Fitting an antibody to a greasy and acidic surface of 21K

The site on 21K, a protein from Gammaproteobacteria, poses two chemical problems at once. Aliphatic and aromatic side chains, on its strands and loops, offer a surface to be covered, while nearby loops carry carboxylates that give up water only at a price. A binder has to bury the first without stranding the second. The structures and outcomes described here are all computed, and none comes from an assay.

The target sequence, which may be a single domain of the protein: MDSSQLPKLGEGDYYWKDLMGCQVVTTEGYGLGKVIDMMETGSNDVLVIKANLKDAFGIKERLVPFLDGQVIKKVDLATRTIEVDWDPGF

The starting antibody Fv: VH: EVQLVESGGGLVQPDGSLRLSCAVSGYTDLNLYFINWIRQAPGKGLEWVASVLFDLFKRYNPSVKGRITISRDDSKNTFYLQMNSLRAEDTAVYYCARSSVSPSKRGFDVWGQGTLVTVSS VL: DIQLTQSPSSLSASVGDRVTITCRASQSITLGSRNSLNWYQQKPGKAPKLLIYAASTLQSGVPSRFSGSGSGTDFTLTISSLQPEDFATYYCQQYFSPVLTFGQGTKVEIK

Folding the sequences together gives this model.
């Protein structure tokens, strides 16, 4: 199957498979973890993130809404990095 | 103009239940804002109760966890605070307020007028 | 939970006075350049009104005599020249933790 035919996410049009394994970092430089899944809700798609070991907030898994522009600030598939405006403790 | 209007307050007996509503009017994308409940006992300060984004990202004050549930109507624009096993210390004015999903702008920038809940023994 | 302690709990001041209110957090609420602290004004019988968000950013429509500063555990709200409409109770609030907390409030009264 051509990857151009797979589901796309919000503005910026990213394929779900392209986001898997990306490192997620806040705009303040805090590493939230690695994308392990995408979740479709009735409202928006959600990144499922496995937190790094010894996470400073004691979190093992995070959900981050894929709100392009508002929460999702940059998706850099070359470096496998997603920059988000999100609370690490949330 | 975005407005939030609380309703459902009133007099309730201890161990009773009450459901508060927060109706959002004006044109806004509620997917970009948390809806929050904040309460204030007579003559006291402000206490955060619960927050929700969509009907998924939910947080509760530990002091009310297990007795209070926040939710959103699936048809949108209305949020609920279900309060069970009510106690005298739950007597307060209950406000709903919104806050941006963006932590750089996360103030409670629009508030309702509040609704009074009185739990009398 | 992150406790916020405001000082003073109350004060009396005259129109034209410079007023300073402090808020101390029980642990740092700063990550990088983000200070997760807001300030609100509340008048009797009314809902609170947002004055300052992110410690130092003035909310739209709020007069420039209000300013906020600080980082880490120590934050300050300043009113440079108190006006009659500024007699109210002021609250700080943090959102660093998923459990949101407010300071106990500072009442500013007419001297």
């Amino acid at each position: 199957m051509d990857s151009s035919q797979l589901p796309k996410l919000g503005e910026g049009d990213y394929y779900w498979k392209d986001l898997m394994g990306c490192q997620v970092v806040t705009t303040e430089g805090y590493g939230l973890g690695k994308v392990i899944d995408m979740m479709e809700t009735g409202s928006n798609d959600v990144l499922v993130i496995k937190a790094n070991l010894k996470d400073a907030f004691g979190i093992k898994e995070r959900l981050v809404p894929f709100l392009d522009g508002q929460v999702i600030k940059k998706v850099d598939l070359a470096t496998r990095t997603i920059e988000v405006d999100w609370d690490p403790g949330f | 103009e975005v407005q939030l209007v609380e309703s459902g307050g009133g007099l309730v007996q201890p161990d009773g239940s009450l459901r508060l509503s927060c109706a959002v009017s004006g044109y806004t994308d509620l997917n970009l804002y948390f809806i929050n409940w904040i309460r204030q006992a007579p003559g006291k300060g402000l206490e955060w109760v619960a927050s929700v984004l969509f009907d998924l990202f939910k947080r509760y004050n530990p002091s009310v966890k297990g007795r209070i549930t926040i939710s959103r109507d699936d048809s949108k624009n209305t949020f609920y605070l279900q309060m069970n096993s009510l106690r005298a210390e739950d007597t307060a004015v209950y406000y709903c307020a919104r806050s941006s999903v963006s932590p750089s702008k996360r103030g409670f920038d629009v508030w309702g007028q509040g609704t009074l809940v009185t739990v009398s023994s | 939970d992150i406790q916020l302690t405001q000082s003073p709990s109350s004060l009396s001041a005259s129109v034209g006075d410079r007023v300073t209110i402090t808020c101390r957090a029980s642990q740092s609420i700063t990550l990088g350049s983000r200070n997760s602290l807001n300030w609100y004004q509340q008048k009797p019988g009314k809902a609170p009104k947002l004055l300052i968000y992110a410690a130092s950013t003035l909310q739209s429509g709020v007069p420039s005599r209000f300013s906020g500063s600080g980082s880490g555990t120590d934050f300050t709200l300043t009113i440079s020249s108190l006006q009659p409409e500024d007699f109210a109770t002021y609250y700080c609030q943090q959102y660093f933790s998923p459990v949101l907390t407010f300071g106990q409030g500072t009442k500013v009264e007419i001297k």

Heavy-chain residues carry the prefix H:, light-chain residues L:, and target residues none. Numbering runs sequentially along each chain and follows no antibody scheme. Each design is made from, and compared with, the best so far, called the template.

1. The swap H:N31D changes a CDR-H1 asparagine that only grazes Ser43, Asn44 and Leu67. Predicted binding is essentially unchanged, and the template stays. The aspartate forms a hydrogen bond to Asn44, but at so peripheral a position this probably does little more than replace a bond to water.

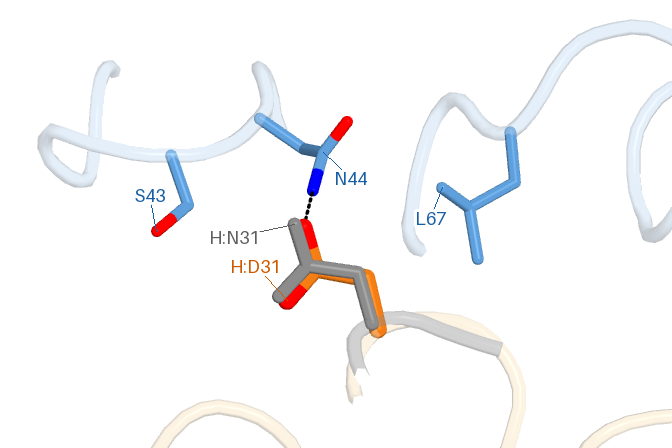
H:N31D beside Ser43, Asn44 and Leu67, with the old side chain in gray, the new one in orange and target residues in blue. Only one of the repeated predictions is pictured each time, with dashes for its possible hydrogen bonds; only those that persist from model to model count as bonds in the text.

2. This design combines H:F57I and L:Y95H. In CDR-H2, H:Phe57 rests against Val46, Leu63, Pro65, Trp86 and Phe90; in CDR-L3, L:Tyr95 brushes Asp87. Predicted binding is greatly improved, and the design becomes the template. The isoleucine keeps the old contacts except Trp86, and the histidine hydrogen-bonds to Asp87. Nearby, H:Phe34 reaches Trp86, H:Leu53 reaches Pro65 and H:Phe54 reaches Val46, although some contacts elsewhere lapse. A smaller side chain may let the hydrophobic cluster settle while the imidazole satisfies a carboxylate, but the credit cannot be divided between the swaps.

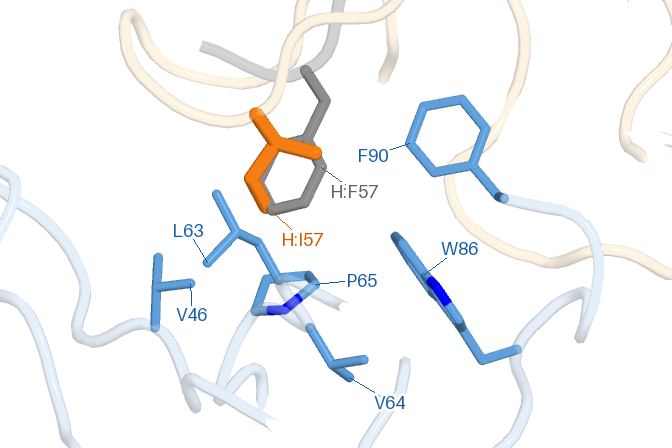
H:F57I among Val46, Leu63, Pro65, Trp86 and Phe90.

3. H:S102A and L:S97P replace a CDR-H3 serine that hydrogen-bonds to Asp85 and a CDR-L3 serine that skims Gly89. Predicted binding is sharply reduced, so both are dropped. The alanine has only slight contact with Gln70 and Asp85, the proline remains at the margin of Gly89, and H:Ile57 loses Val46 and Pro65. Removing a hydroxyl from beside a carboxylate could be costly, as could constraining the light-chain loop with proline; either or both may be responsible.

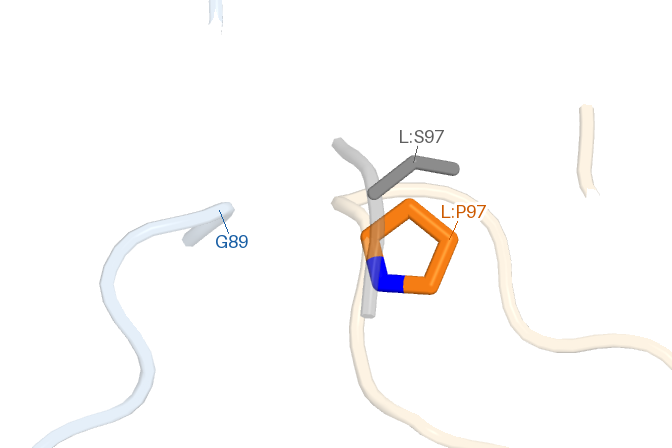
L:S97P next to Gly89.

4. L:H95N, made alone, exchanges the histidine that hydrogen-bonds to Asp87. The result is a large reduction in predicted binding, and the histidine stays. The asparagine bonds to Asp87 too, so the contacts do not explain the loss. Perhaps the imidazole fills the space or positions its donor better than an amide does.

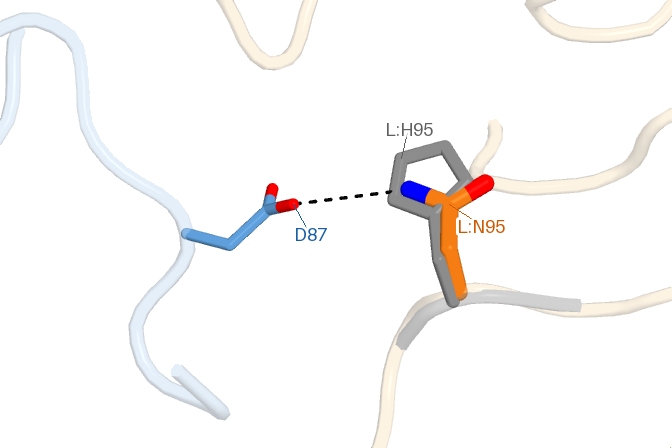
L:H95N facing Asp87.

5. H:P103A alters the CDR-H3 proline that lies along Asp85, Trp86 and Asp87. Predicted binding is improved, and this design takes over as template. The alanine keeps those contacts, and its backbone now hydrogen-bonds to both the backbone and the side chain of Asp85. The backbone of H:Ser104 also bonds to Asp85, and H:Ser102 to the backbone of Gln70, while L:Ser33 lets go of Glu28. Proline has no amide hydrogen and restricts the chain, so its removal probably supplies both a donor and the freedom to aim the loop at the acidic stretch.

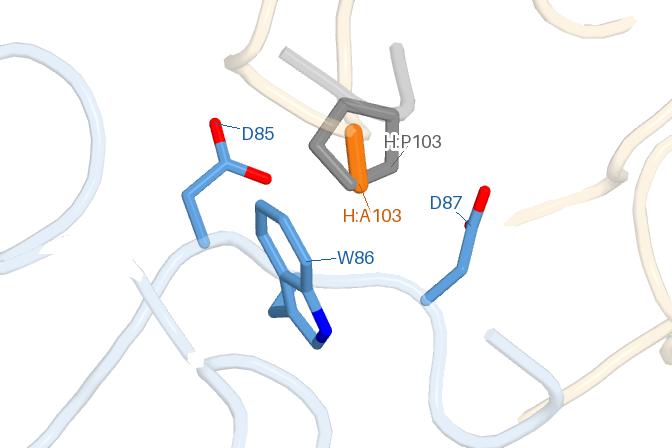
H:P103A against Asp85, Trp86 and Asp87.

6. The swaps H:F34Y and L:S36V change a CDR-H1 phenylalanine that contacts Trp86 and Phe90 and a CDR-L1 serine that just reaches Asp87. Together they leave predicted binding reduced, and neither is kept. Both new residues touch what their predecessors did, while H:Phe54 loses Leu67. The tyrosine may bring an unpartnered hydroxyl among aromatic rings, and the valine offers a carboxylate nothing polar, but the two effects cannot be separated.

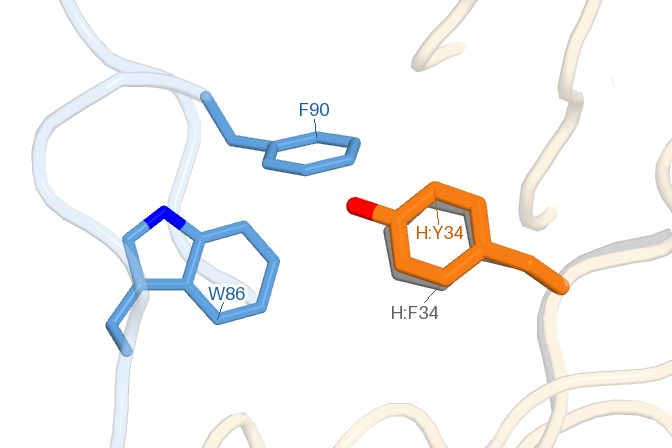
H:F34Y beside Trp86 and Phe90.

7. L:F96Y adds a hydroxyl to the CDR-L3 ring that leans on the target's Phe57. There is no appreciable change in predicted binding, and the template is retained. The tyrosine keeps the same ring contact, and H:Ile57 picks up Val46. The aromatic face seems to be what this position uses, with the hydroxyl tolerated but unrewarded.

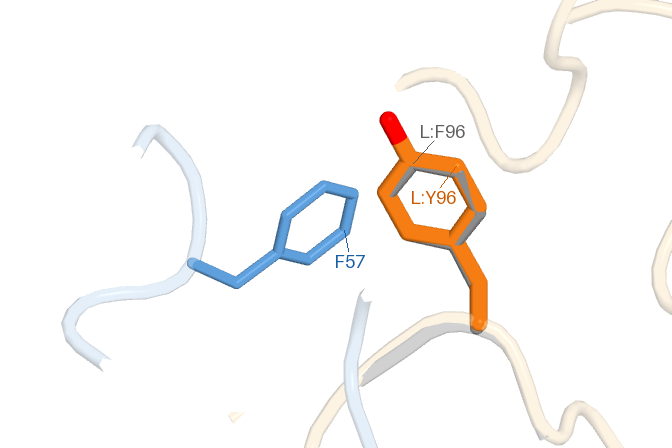
L:F96Y with the target's Phe57.

8. H:I57Y replaces an isoleucine whose one close partner in the current template is Leu63. Predicted binding is reduced, and isoleucine remains. The tyrosine itself looks well connected, touching Val46, Leu63, Pro65 and Trp86 and hydrogen-bonding to the backbone of Leu63 and Val64. Its neighbours, however, lose ground: H:Leu53 leaves Pro65, and H:Phe54 leaves Val46 and Leu67. The larger ring probably gains its contacts at the expense of the rest of CDR-H2.

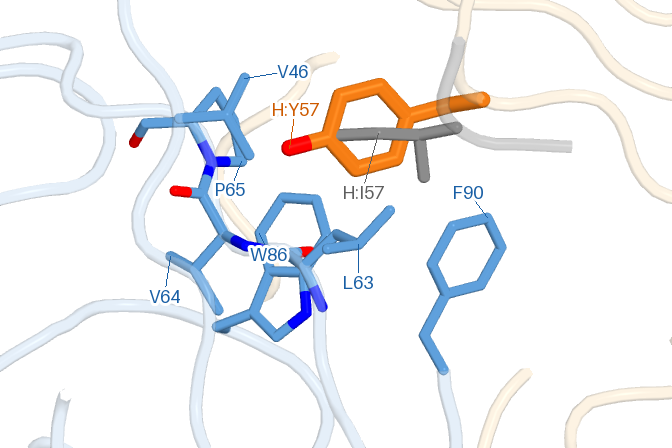
H:I57Y among Val46, Leu63, Val64, Pro65, Trp86 and Phe90.

9. L:S36Y replaces the CDR-L1 serine that makes only glancing contact with Asp87. Predicted binding is improved, and the swap is carried into a new template. The tyrosine lays its ring against Asp87 and Pro88 and hydrogen-bonds to Glu28. H:Arg106 and L:His95 also close in on Asp87, and H:Ile57 regains Val46. The ring apparently spans a gap that serine leaves open, delivering a donor to one target loop while covering another.

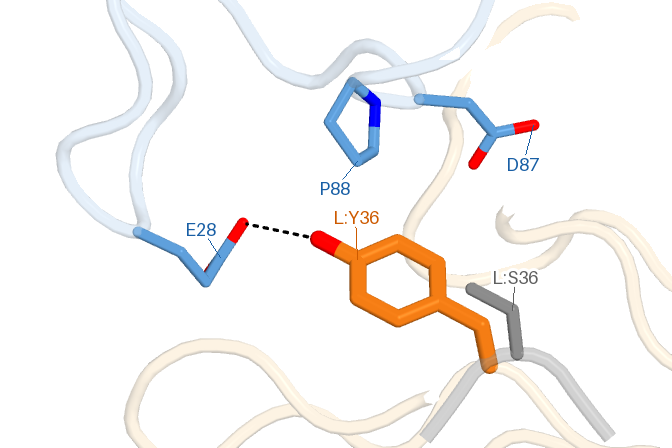
L:S36Y with Glu28, Asp87 and Pro88.

10. H:L56F is paired with L:H95N. The CDR-H2 leucine contacts Met39 and Val46, and the histidine both lies against Asp87 and bonds to it. This design shows reduced predicted binding and is set aside. The phenylalanine extends to Thr41 and Leu63, but H:Phe54 loses Thr41, H:Ile57 loses Val46 and Pro65, and the asparagine scarcely reaches Asp87. Since L:H95N is unfavorable by itself in design 4, it could account for the loss, leaving the merit of the phenylalanine unresolved.

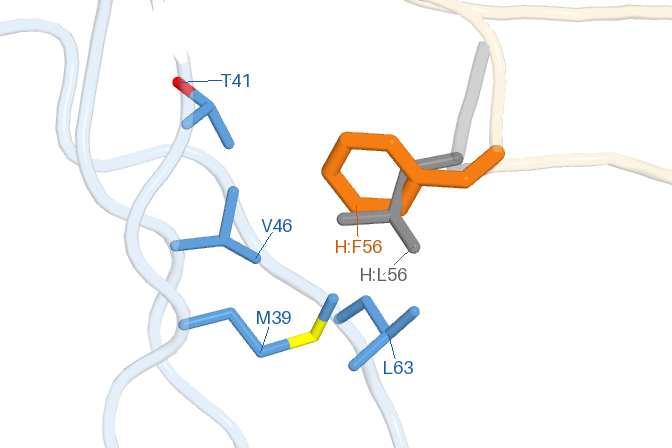
H:L56F near Met39, Thr41, Val46 and Leu63.

11. H:I57V takes a carbon from the isoleucine, which now touches Val46, Leu63, Pro65 and Phe90. Predicted binding is about the same, and the template stands. Valine holds Val46 and Leu63 but falls short of the other two. A compact branched side chain on this strand surface therefore seems sufficient, with the extra reach worth little.

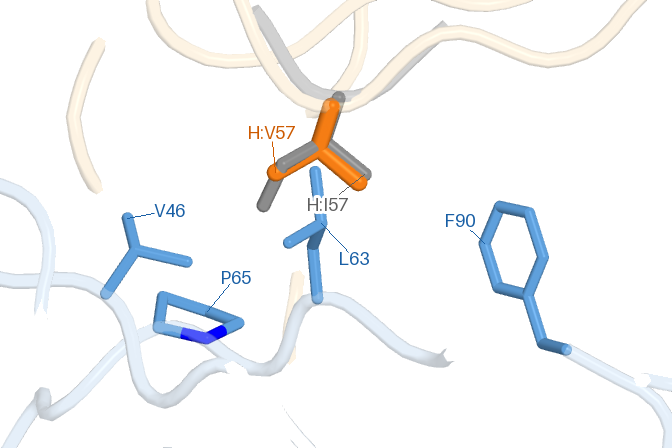
H:I57V facing Val46, Leu63, Pro65 and Phe90.

12. H:L32T accompanies H:I57W. The CDR-H1 leucine covers Leu67 and Gln70, and the isoleucine sits against Val46, Leu63, Pro65 and Phe90. A steep reduction in predicted binding follows, and both swaps are discarded. Threonine retains only Gln70, while tryptophan meets Leu63, Trp86 and Phe90 but misses Val46 and Pro65. Farther away, H:Val101 loses Leu67, and L:Leu31 and L:Phe96 lose Pro88. An oversized indole shifting the interface would agree with design 8, though uncovering Leu67 may matter as much.

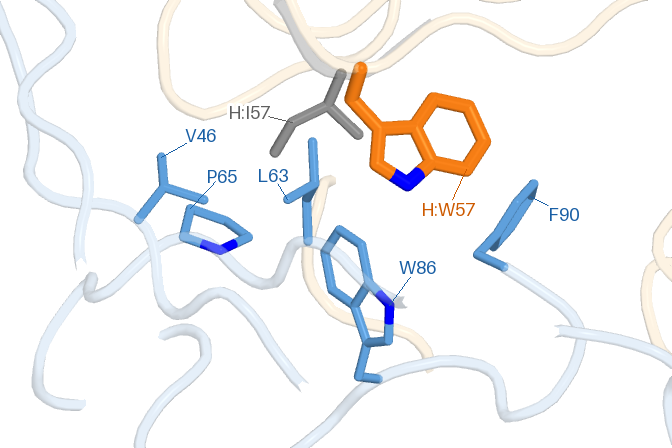
H:I57W among Val46, Leu63, Pro65, Trp86 and Phe90.

13. L:Y36N substitutes a small amide for the tyrosine that bonds to Glu28 and covers Asp87 and Pro88. Predicted binding is reduced, so the tyrosine is kept. Asparagine makes only marginal contact with Asp87. L:Arg34 gains a salt bridge to Asp87 but gives up its hydrogen bond to Thr27, and H:Arg106 fits less closely against Asp87. Polarity alone does not seem to replace the length and flat surface of the ring.

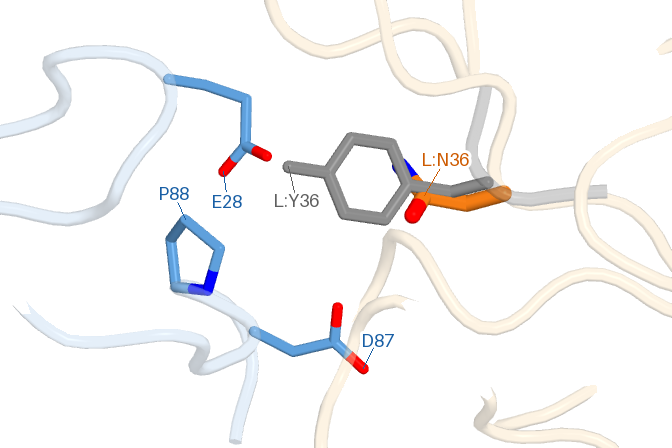
L:Y36N with Glu28, Asp87 and Pro88.

14. L:Y36D puts a carboxylate in place of the same tyrosine, the link between Glu28, Asp87 and Pro88. Here too predicted binding is reduced, and the template is unaltered. The aspartate sits close to the like charge of Asp87, and L:Arg34 again trades Thr27 for Asp87. Repulsion may contribute, but neutral asparagine fares similarly, so the missing tyrosine is the simpler explanation.

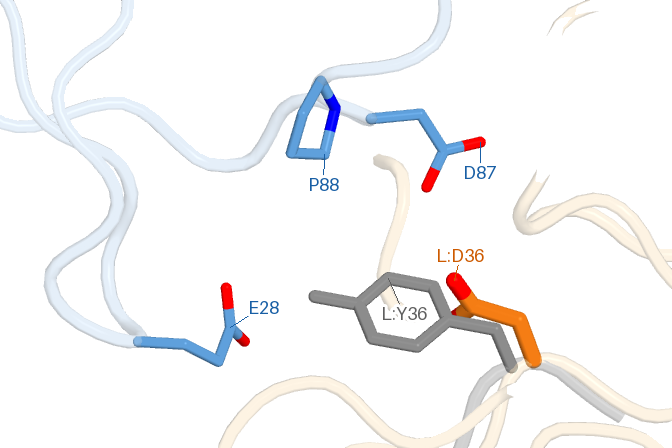
L:Y36D with Glu28, Asp87 and Pro88.

15. H:F54H and H:R59D both lie in CDR-H2. The phenylalanine spreads across Thr41, Asn44, Val46, Pro65 and Leu67, and the arginine rests on Phe90. Predicted binding is reduced, and the pair is not adopted. Histidine hydrogen-bonds to Asn44 but abandons the rest of its patch, while aspartate still touches Phe90. Lost hydrophobic cover is a plausible cause, as is a new negative charge near the end of the acidic target chain; this design cannot distinguish them.

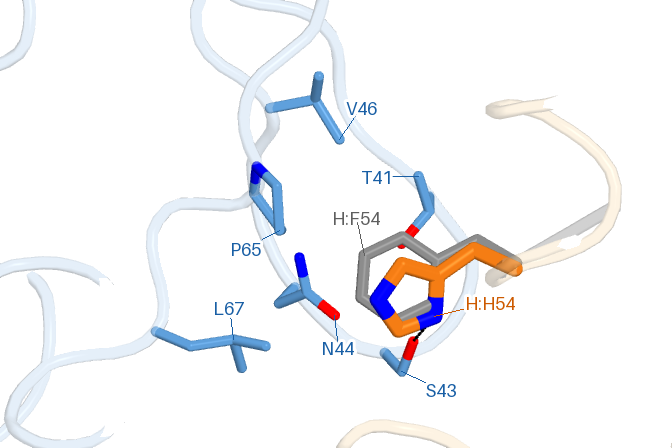
H:F54H near Thr41, Asn44, Val46, Pro65 and Leu67.

16. L:L31I exchanges the CDR-L1 leucine that meets Glu28, Tyr30 and Pro88 for its isomer. Predicted binding is effectively unchanged, and leucine stays. Isoleucine touches the same residues, suggesting that this spot accepts aliphatic bulk with little regard to branching.

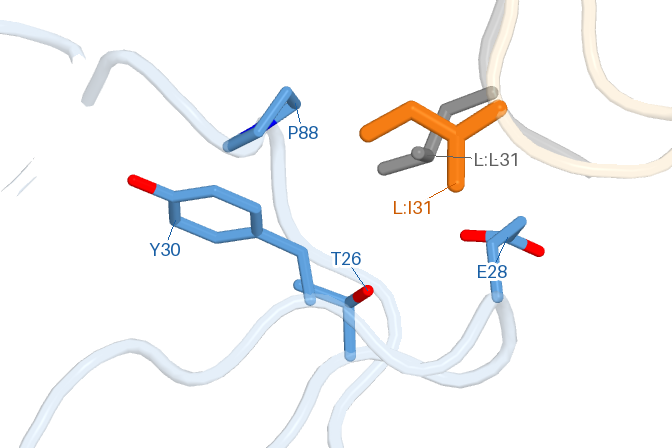
L:L31I beside Glu28, Tyr30 and Pro88.

The best design overall is design 9, which carries H:F57I, H:P103A, L:S36Y and L:Y95H. Its predicted binding is greatly improved over the start, and its interface is modelled with confidence.

Its sequence: VH: EVQLVESGGGLVQPDGSLRLSCAVSGYTDLNLYFINWIRQAPGKGLEWVASVLFDLIKRYNPSVKGRITISRDDSKNTFYLQMNSLRAEDTAVYYCARSSVSASKRGFDVWGQGTLVTVSS VL: DIQLTQSPSSLSASVGDRVTITCRASQSITLGSRNYLNWYQQKPGKAPKLLIYAASTLQSGVPSRFSGSGSGTDFTLTISSLQPEDFATYYCQQHFSPVLTFGQGTKVEIK

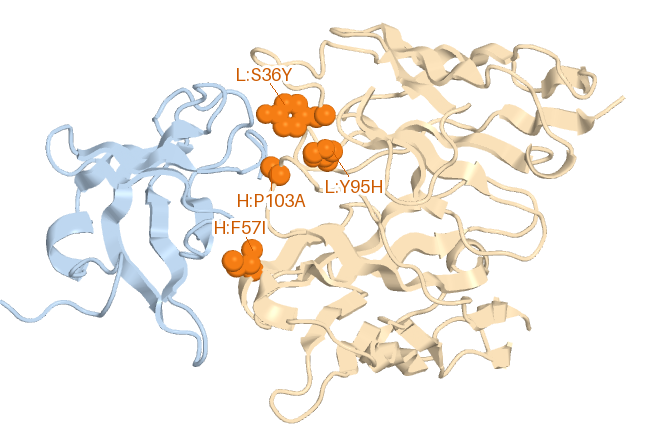
The final complex, with the target in pale blue, the binder in pale orange and the side chains that differ from the start as orange spheres.

On the hydrophobic side of the site, the predictions favor side chains that fit together. H:57 does best with compact isoleucine or valine against Val46 and Leu63. Around it, the model has H:Phe54, H:Leu53 and H:Leu56 covering the strand surface, H:Leu32 and H:Val101 on Leu67, and H:Phe34 and H:Arg59 on Phe90, although none of these is tested alone. At the rim, L:31 accepts leucine or isoleucine, and L:96 phenylalanine or tyrosine.

On the acidic side, they favor well-placed donors: a free backbone amide at H:103 for Asp85, histidine at L:95 for Asp87, and tyrosine at L:36 to join Glu28 with Asp87 and Pro88. H:Arg106 and L:Arg34 supply the modelled salt bridges. The choices to avoid are bulky rings at H:57, proline at H:103, asparagine at L:95 and short side chains at L:36. A new contact appears most useful here when the neighbouring residues can keep their own.